The target is an archaeal protein annotated as containing a TiaS C-terminal zinc ribbon domain, and the sequence here may be just one domain of it. The site includes an exposed strand flanked by aromatic side chains.

Target: MPEREFGSYAFAGEVTSDPYEIRGGHVFIEVSGIKCAAFEPTKKFRNVIRKLRKGDFVEVYGGYKKGVLNLEKIRIIKLNEAERRNPICDNCGRRMESMGRGKGFRCRKCGERKMYREIVRIERDLSPGFYEVPPSARRHLAMPLARLFRREVSEQEAFRSP

Starting 79-residue minibinder: WVIIIIIIQIKFKKKKKKKYIYFYIIFHKDDDDDEKLKIMKEIISKIMKHEFKKAGLKLSSSQLKSIYSKLKKKLKKKK

Modelled complex:
């Protein structure tokens, strides 16, 4: 007789930690400060979690137990494709060197100065979309996502900071 | 199956910034409401604390209690 599971939970948020592993091959990330785990039985699903970076925007799905969301699905909504790098010297085309915290950057060849790092676009070995654990690891969320497409937004809560 | 979608708008007046928290509960009609509410409170509390800390603001216990009261009403209403 199959046991009835408690409800599944999902939320969207920013990835706030780099992925890390602990003994047993479990992979963890934080999303909006919520610890999420891809446990070893999820097999290759852990590889998706390993490829996440801080700043990625995701929607996570799973059972919640003892402060950890046990991941069964993840929707990758937006990947952080920005990396901050030392600026390029306009004269020389060389990567500039930091002069210390808060002191900006200097070109070693020509002495040009800039205050701020540039933001560069990086490629990600990961694509937006839905990723699921293998069938053998599904425990909490059995309902197909197709039923979630029936968007019945019940109410919007307004919350003001004083 | 029942799907409850909860959207919480946070308005940061000093930052002229709005933030939305989307939270989904997918449960069977007969599931224990008290356990669901407990888990909802815990998750939303953590998300709210994270968003307020990110904005450089403190989240008060009275703000959390207000959100919890509204969540309880929504869960009750969906039965």
């Amino acid at each position: 007789m199959p046991e009835r599971e408690f409800g599944s939970y999902a939320f969207a948020g920013e990835v706030t930690s780099d992925p890390y592993e602990i003994r047993g091959g479990h992979v963890f990330i934080e999303v909006s400060g919520i610890k999420c785990a891809a446990f070893e039985p999820t097999k290759k699903f852990r590889n998706v979690i390993r490829k996440l970076r801080k700043g990625d925007f995701v929607e996570v799905y799973g059972g919640y137990k003892k402060g950890v969301l046990n991941l069964e699905k993840i929707r990758i909504i937006k990947l952080n494709e920005a990396e901050r790098r030392n600026p390029i010297c306009d004269n020389c085309g060389r990567r500039m060197e930091s002069m210390g915290r808060g002191k900006g950057f200097r070109c070693r060849k020509c002495g040009e100065r800039k205050m701020y790092r540039e933001i560069v676009r990086i490629e990600r070995d990961l694509s937006p979309g839905f990723y699921e654990v293998p069938p053998s690891a599904r425990r909490h969320l059995a309902m197909p996502l197709a039923r979630l497409f029936r968007r019945e937004v019940s109410e919007q809560e307004a919350f003001r900071s004083p | 199956w029942v799907i409850i979608i909860i959207i919480i708008q946070i308005k940061f007046k000093k930052k002229k910034k709005k933030k939305y928290i989307y939270f989904y509960i997918i449960f069977h009609k007969d599931d224990d409401d008290d356990e669901k509410l407990k888990i909802m409170k815990e998750i939303i509390s953590k998300i709210m604390k994270h968003e307020f800390k990110k904005a450089g603001l403190k989240l008060s216990s009275s703000q959390l209690k207000s959100i919890y009261s509204k969540l309880k009403k929504k869960l009750k209403k969906k039965k």

All structures and binding outcomes here are computed, not measured. Initially, the binder's second strand pairs with target Ser8 and Ala10, while its first helix covers target Tyr9, Phe11, Ile34 and Tyr64. Its first strand and second helix meet the target's C-terminal tail, Ser154 to Ser161.

## Variant 1: Ile39 and Lys70

With phenylalanine in place of Ile39 and arginine in place of Lys70, predicted binding goes down. On the first helix, the new ring touches the same target residues as isoleucine, Tyr9 and Tyr64. On the second, arginine stays against target Glu157 but loses the salt bridge. Backbone hydrogen bonds to target Ser8 and Ala10 also disappear. The bulkier ring may disturb that pairing, though either edit could be responsible.

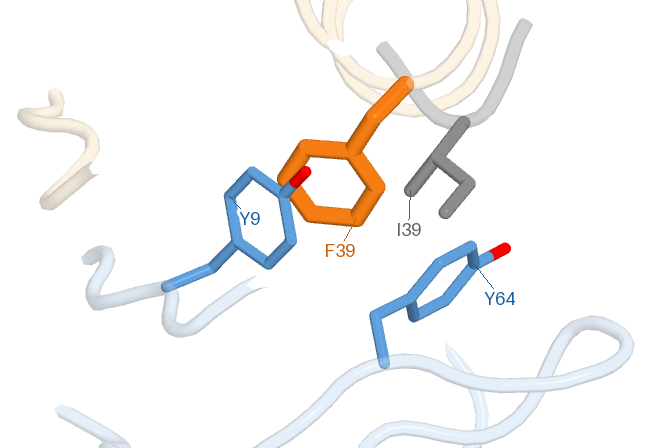
Phenylalanine in place of Ile39 beside target Tyr9 and Tyr64, with the old side chain gray, the new one orange and target residues blue. Throughout, dashed lines are the polar contacts of just the one model drawn; a bond that most other predictions lack is treated as absent in the text.

## Variant 2: Glu35 and Ile47

The sequence containing aspartate in place of Glu35 and valine in place of Ile47 is predicted to bind more loosely. Both edits shorten first-helix side chains by one carbon. Position 35 lets go of target Phe6, and position 47 keeps target Phe11 and Ser32 but no longer reaches Ile34. The binder also shifts, and lost reach at either position is a plausible cause.

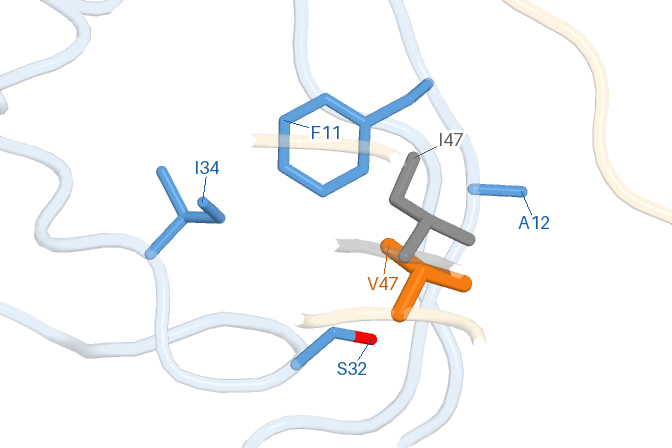
Valine in place of Ile47, with target Phe11, Ala12, Ser32 and Ile34.

## Variant 3: Glu51

The modelled affinity with alanine in place of Glu51 roughly equals that of the working design, still the starting sequence. This first-helix glutamate only grazes target Ser32, and alanine has no lasting contact, so there is probably little to lose. The binder moves and its Lys11 unpairs from the target's tail, at no evident cost.

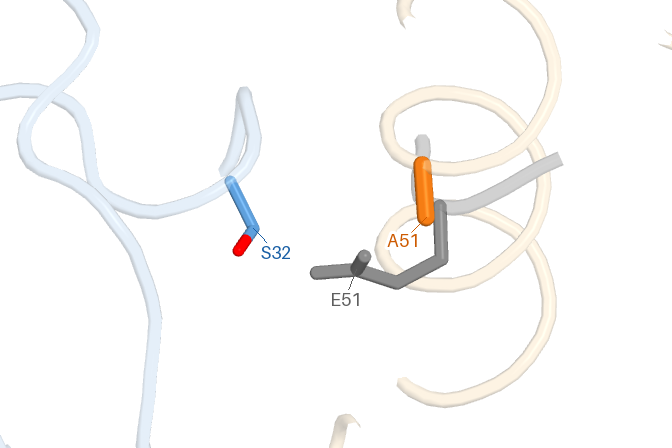
Alanine in place of Glu51, near target Ser32.

## Variant 4: Ile47 and Lys54

With asparagine in place of Ile47 and alanine in place of Lys54, predicted binding falls sharply. No reliable bound arrangement emerges, so only the old contacts can guide us. Binder Ile47 sits against target Phe11, Ser32 and Ile34, and binder Lys54 forms a salt bridge with target Glu14. Putting an amide on a largely greasy patch and removing a charge pair could each hurt.

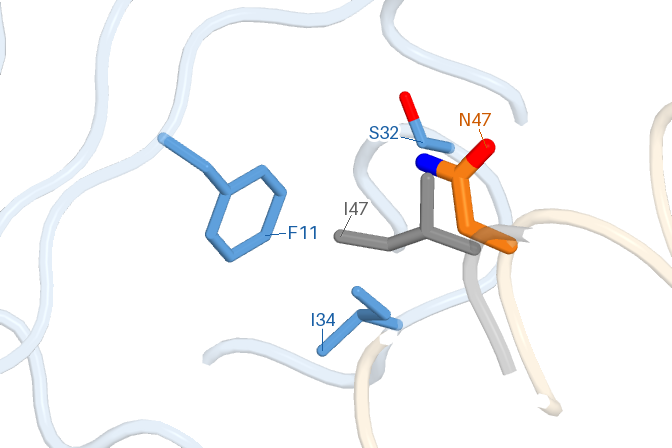
Asparagine in place of Ile47, with target Phe11, Ser32 and Ile34.

## Variant 5: Ile67

The sequence containing asparagine in place of Ile67 is expected to bind about as tightly as before. This second-helix position loses its hydrophobic contact with target Phe159, and the binder shifts, shedding backbone bonds to the tail. Binder Met40 meanwhile finds target Tyr9. Either that compensates, or these tail contacts contribute little.

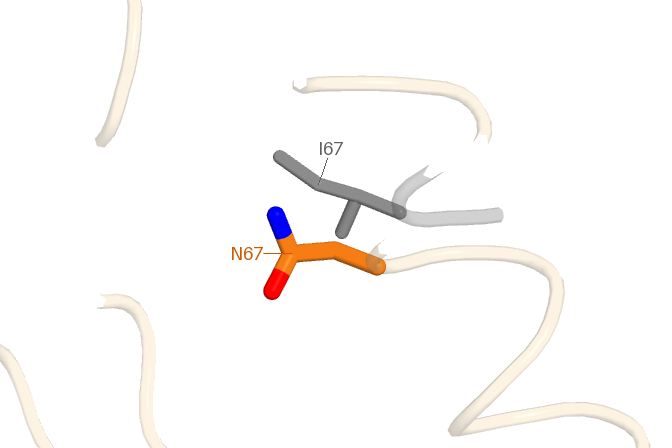
Asparagine in place of Ile67, with the old binder laid onto the new pose and no target residue close enough to draw.

## Variant 6: Ile8

The computed affinity with leucine in place of Ile8 about matches that of the working design. The first-strand isoleucine merely brushes target Glu157 and Phe159, and leucine holds on to neither, which suggests a peripheral position. The salt bridge from binder Lys70 to target Glu157 also goes, without an apparent penalty.

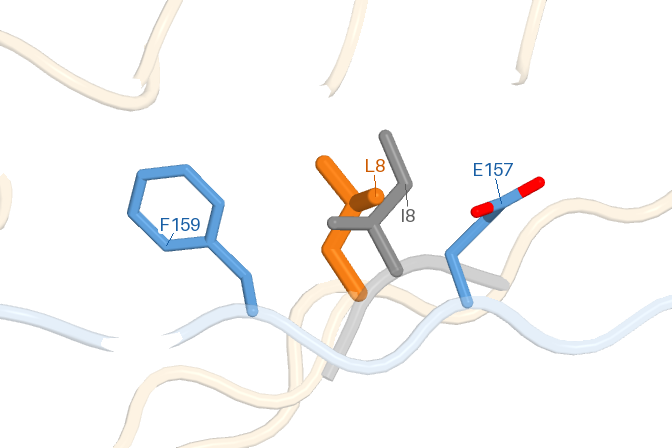
Leucine in place of Ile8, near target Glu157 and Phe159.

## Variant 7: Ile26

With valine in place of Ile26, predicted binding essentially stays put. Both residues are beta-branched and suit a strand, and valine preserves the backbone bond to target Ser8 and the contact with target Leu148. The binder repositions and again loses some pairing with the tail.

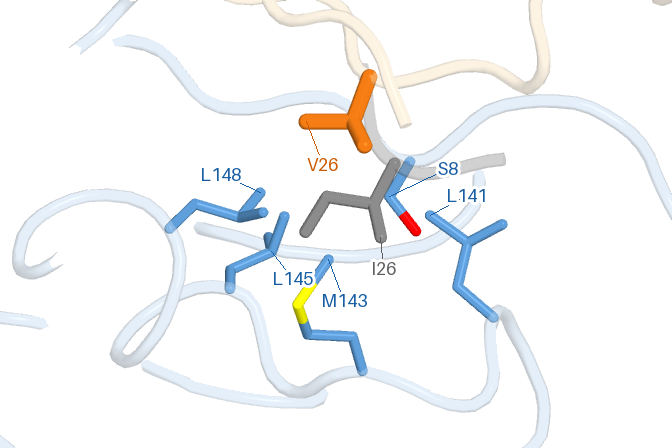
Valine in place of Ile26, with target Ser8, Leu141, Met143, Leu145 and Leu148.

## Variant 8: Gln9 and Phe23

The sequence containing lysine in place of Gln9 and asparagine in place of Phe23 binds with much the same predicted tightness. Position 9, on the first strand, gives up hydrogen bonds to target Gln156, Glu157 and Phe159. Position 23, on the second, trades contact with target Tyr9 for a hydrogen bond to the backbone of target Ala12. As the binder moves, its Ile26 pairs with target Ala10 and its Met40 meets target Tyr9, so gains may offset losses.

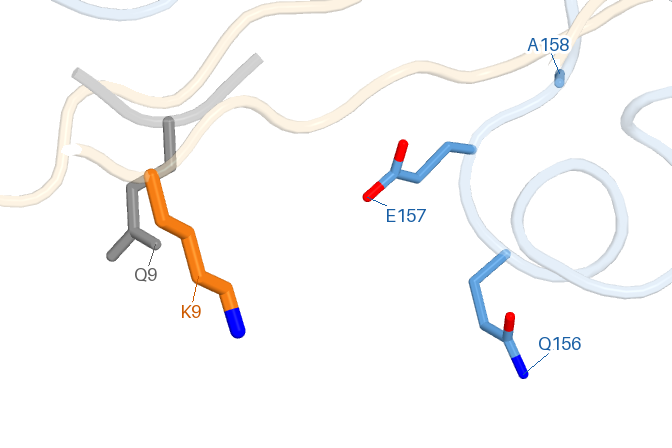
Lysine in place of Gln9, with target Gln156, Glu157 and Ala158.

## Variant 9: Ile5 and His50

The predicted affinity conferred by arginine in place of Ile5 and tyrosine in place of His50 exceeds that of the working design. On the first helix, tyrosine keeps histidine's contacts with target Thr16 and Ser32 and adds Gly33. On the first strand, arginine loses the backbone bond to target Ser154 and finds no stable partner. The larger ring may cover the target's loops better, but the binder also shifts and neither edit is tested alone. Both are carried forward.

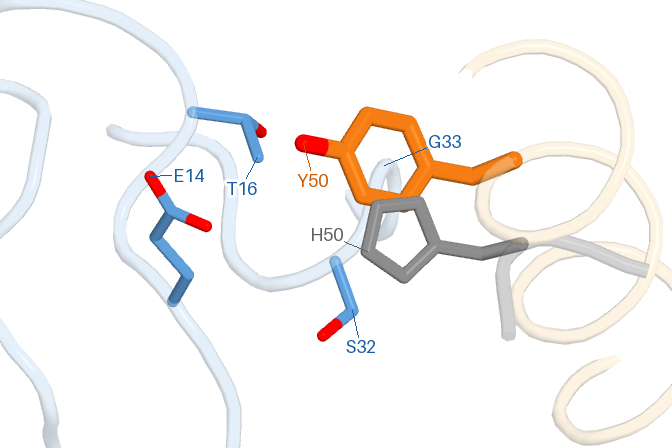
Tyrosine in place of His50, with target Glu14, Thr16, Ser32 and Gly33.

## Variant 10: Tyr22 and Ile47

With phenylalanine in place of Tyr22 and glutamate in place of Ile47, predicted binding drops steeply, and the binder cannot be placed with confidence. Its second-strand Tyr22 only skims target Ala10, Phe11 and Ala12. The likelier culprit is therefore glutamate, since burying a charge against target Phe11 and Ile34 should be costly, although the lost hydroxyl could matter too.

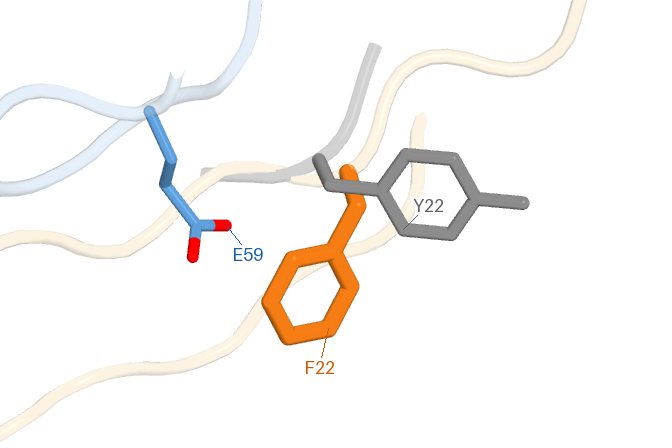
Phenylalanine in place of Tyr22, with the variant laid onto the earlier design's pose and target Glu59 drawn.

## Variant 11: Glu42 and Glu51

The sequence containing aspartate in place of Glu42 and leucine in place of Glu51 is modelled as binding more loosely. Both sit on the first helix. Aspartate still lies against target Tyr64 and hydrogen-bonds to it, while leucine loses a faint touch on target Ser32. Elsewhere, the second strand gains contacts with target Glu59 and Ser8, but binder Phe23 leaves target Tyr9. These changes do not clearly explain the decline.

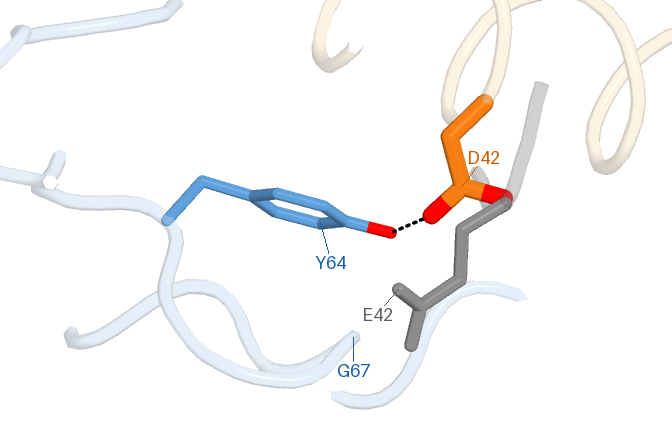
Aspartate in place of Glu42, with target Tyr64 and Gly67.

## Variant 12: Glu42

The computed affinity with only aspartate in place of Glu42 surpasses that of the working design, and the edit is kept. The shorter acid retains its contact and hydrogen bond with target Tyr64, and binder Ile39 now reaches target Phe6, perhaps because the helix sits more snugly. This points to leucine at 51 as the previous variant's liability. Alanine was tolerated there, so losing the glutamate is probably not the whole reason.

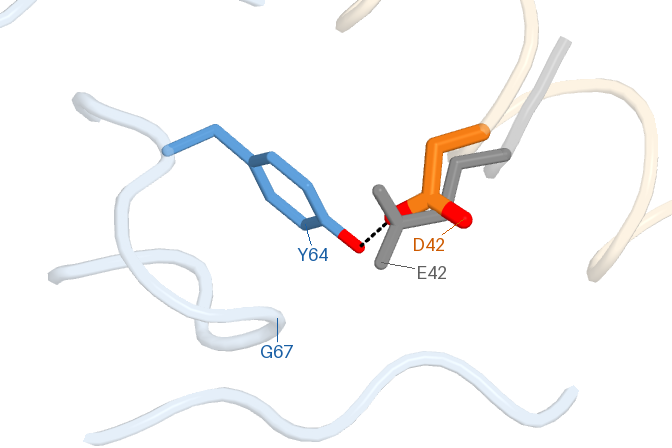
Aspartate in place of Glu42 as a single edit, beside target Tyr64 and Gly67.

## Variant 13: Glu35 and Lys46

With alanine in place of Glu35 and phenylalanine in place of Lys46, predicted binding goes down a long way. Alanine still touches target Phe6. In the working design, first-helix Lys46 rests against target Ile34 and hydrogen-bonds to target Tyr64, whereas phenylalanine keeps only the nonpolar contact. That lost bond may matter, but both variants that alter Glu35 fare worse, so the blame cannot be assigned.

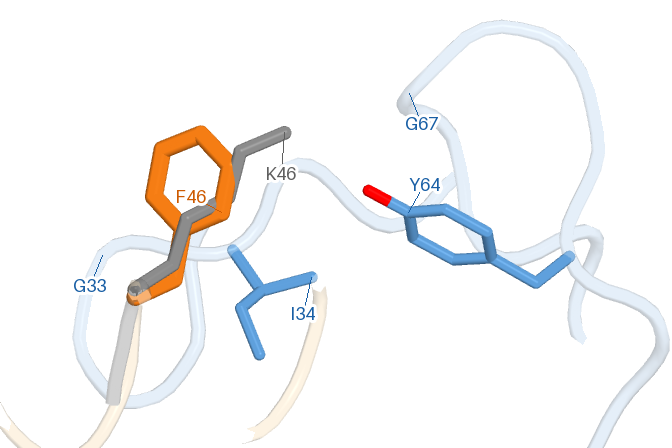
Phenylalanine in place of Lys46, with target Gly33, Ile34, Tyr64 and Gly67.

## Variant 14: Phe23 and Ile25

The sequence containing leucine in place of Phe23 and valine in place of Ile25 is predicted to bind more tightly, and it becomes the working design. These second-strand positions keep their partners: target Tyr9 and Phe11 for position 23, and target Tyr9 for position 25. The binder resettles, and its Ile39 leaves target Phe6. Smaller hydrophobic side chains may fit the target's rings more comfortably, though the contacts alone do not account for the gain.

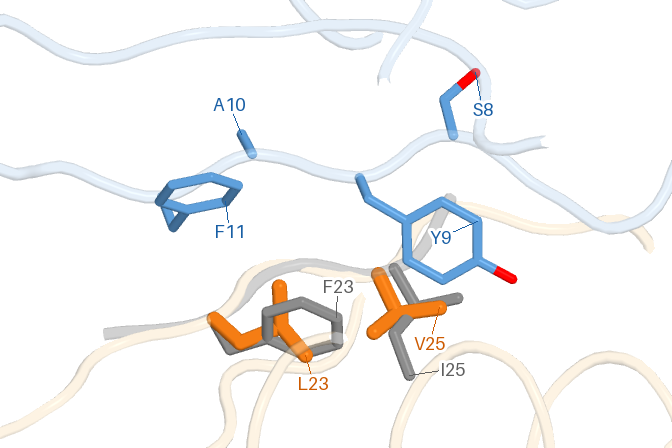
Leucine in place of Phe23 and valine in place of Ile25, with target Ser8, Tyr9, Ala10 and Phe11.

## Variant 15: Lys29 and Ile39

The expected affinity with isoleucine in place of Lys29 and alanine in place of Ile39 is about level with the working design's. Loop position 29 has no persistent contact either way. Alanine keeps target Tyr9 but falls short of Tyr64. The binder shifts, with its Asp32 and Glu35 leaving target Phe6 while its first strand regains pairing with the tail, possibly an even trade.

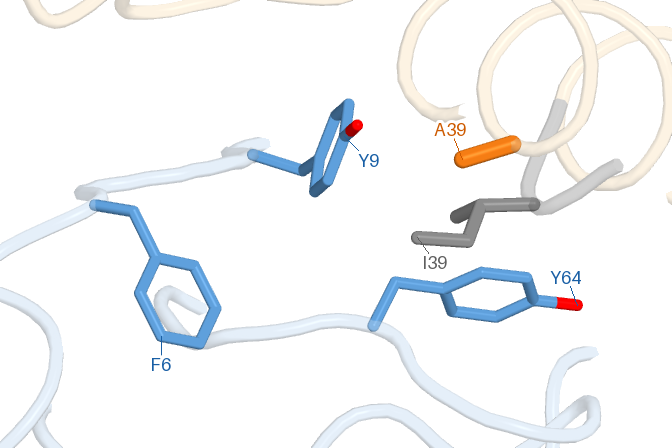
Alanine in place of Ile39, with target Phe6, Tyr9 and Tyr64.

## Variant 16: Tyr24 and Lys36

With leucine in place of Tyr24 and valine in place of Lys36, predicted binding hardly moves. On the second strand, leucine loses target Leu148 but stays paired with target Ala10, a backbone bond that needs no particular side chain. On the first helix, valine touches target Phe6 as lysine does. Binder Ile39 regains that ring, perhaps balancing binder Ile3 and Leu23 leaving target Leu148 and Tyr9, respectively. Neither edit is kept.

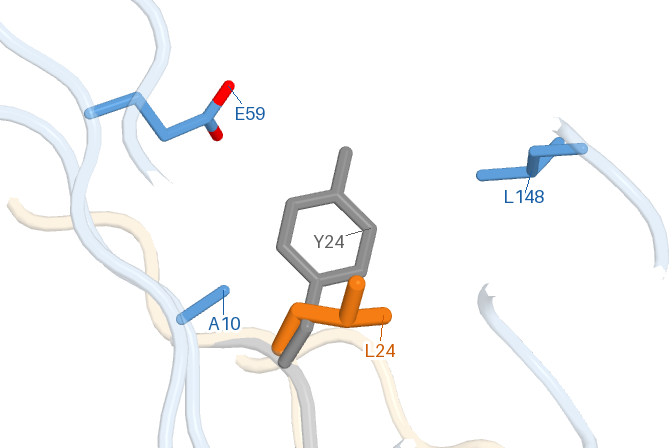
Leucine in place of Tyr24, with target Ala10, Glu59 and Leu148.

## The resulting design and what the target wants

The best design is variant 14, which carries Arg5, Leu23, Val25, Asp42 and Tyr50. It is predicted to bind far better than the start, with a confidently modelled interface.

Final sequence: WVIIRIIIQIKFKKKKKKKYIYLYVIFHKDDDDDEKLKIMKDIISKIMKYEFKKAGLKLSSSQLKSIYSKLKKKLKKKK

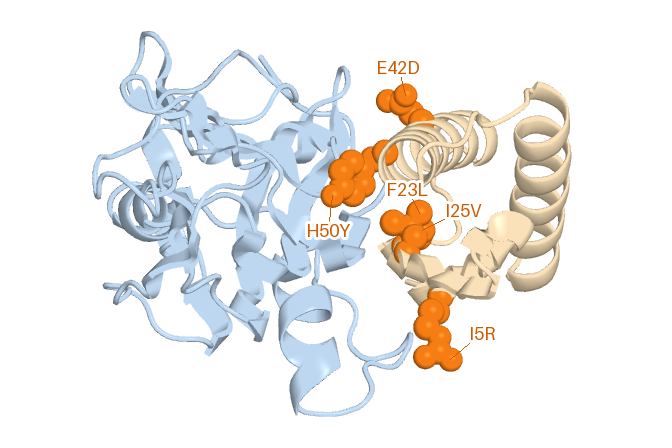
The whole final complex, with the target pale blue, the binder pale orange and side chains that differ from the start as orange spheres.

The predictions favor a strand and a helix working together. On the strand, binder positions 24 and 26 pair through the backbone with target Ala10 and Ser8 and tolerate the hydrophobic swaps tried. Leucine at 23 and valine at 25 together suit the surface formed by target Tyr9 and Phe11.

On the helix, the favored arrangement has isoleucines at 39, 43 and 47 over target Tyr9, Phe11, Ile34 and Tyr64. Polar groups line the edge: binder Asp42 and Lys46 hydrogen-bond to target Tyr64, while binder Tyr50 and Lys54 engage target Glu14 through a hydrogen bond and a salt bridge. Binder Asp32, Glu35 and Lys36 lie against target Phe6. Pairing with the target's tail appears dispensable, as the final interface does without it.

The predictions argue against leucine at 51. From paired edits only, they also caution against a shorter, polar or charged residue at 47, phenylalanine at 39 or 46, and trimming Glu35 or Lys54.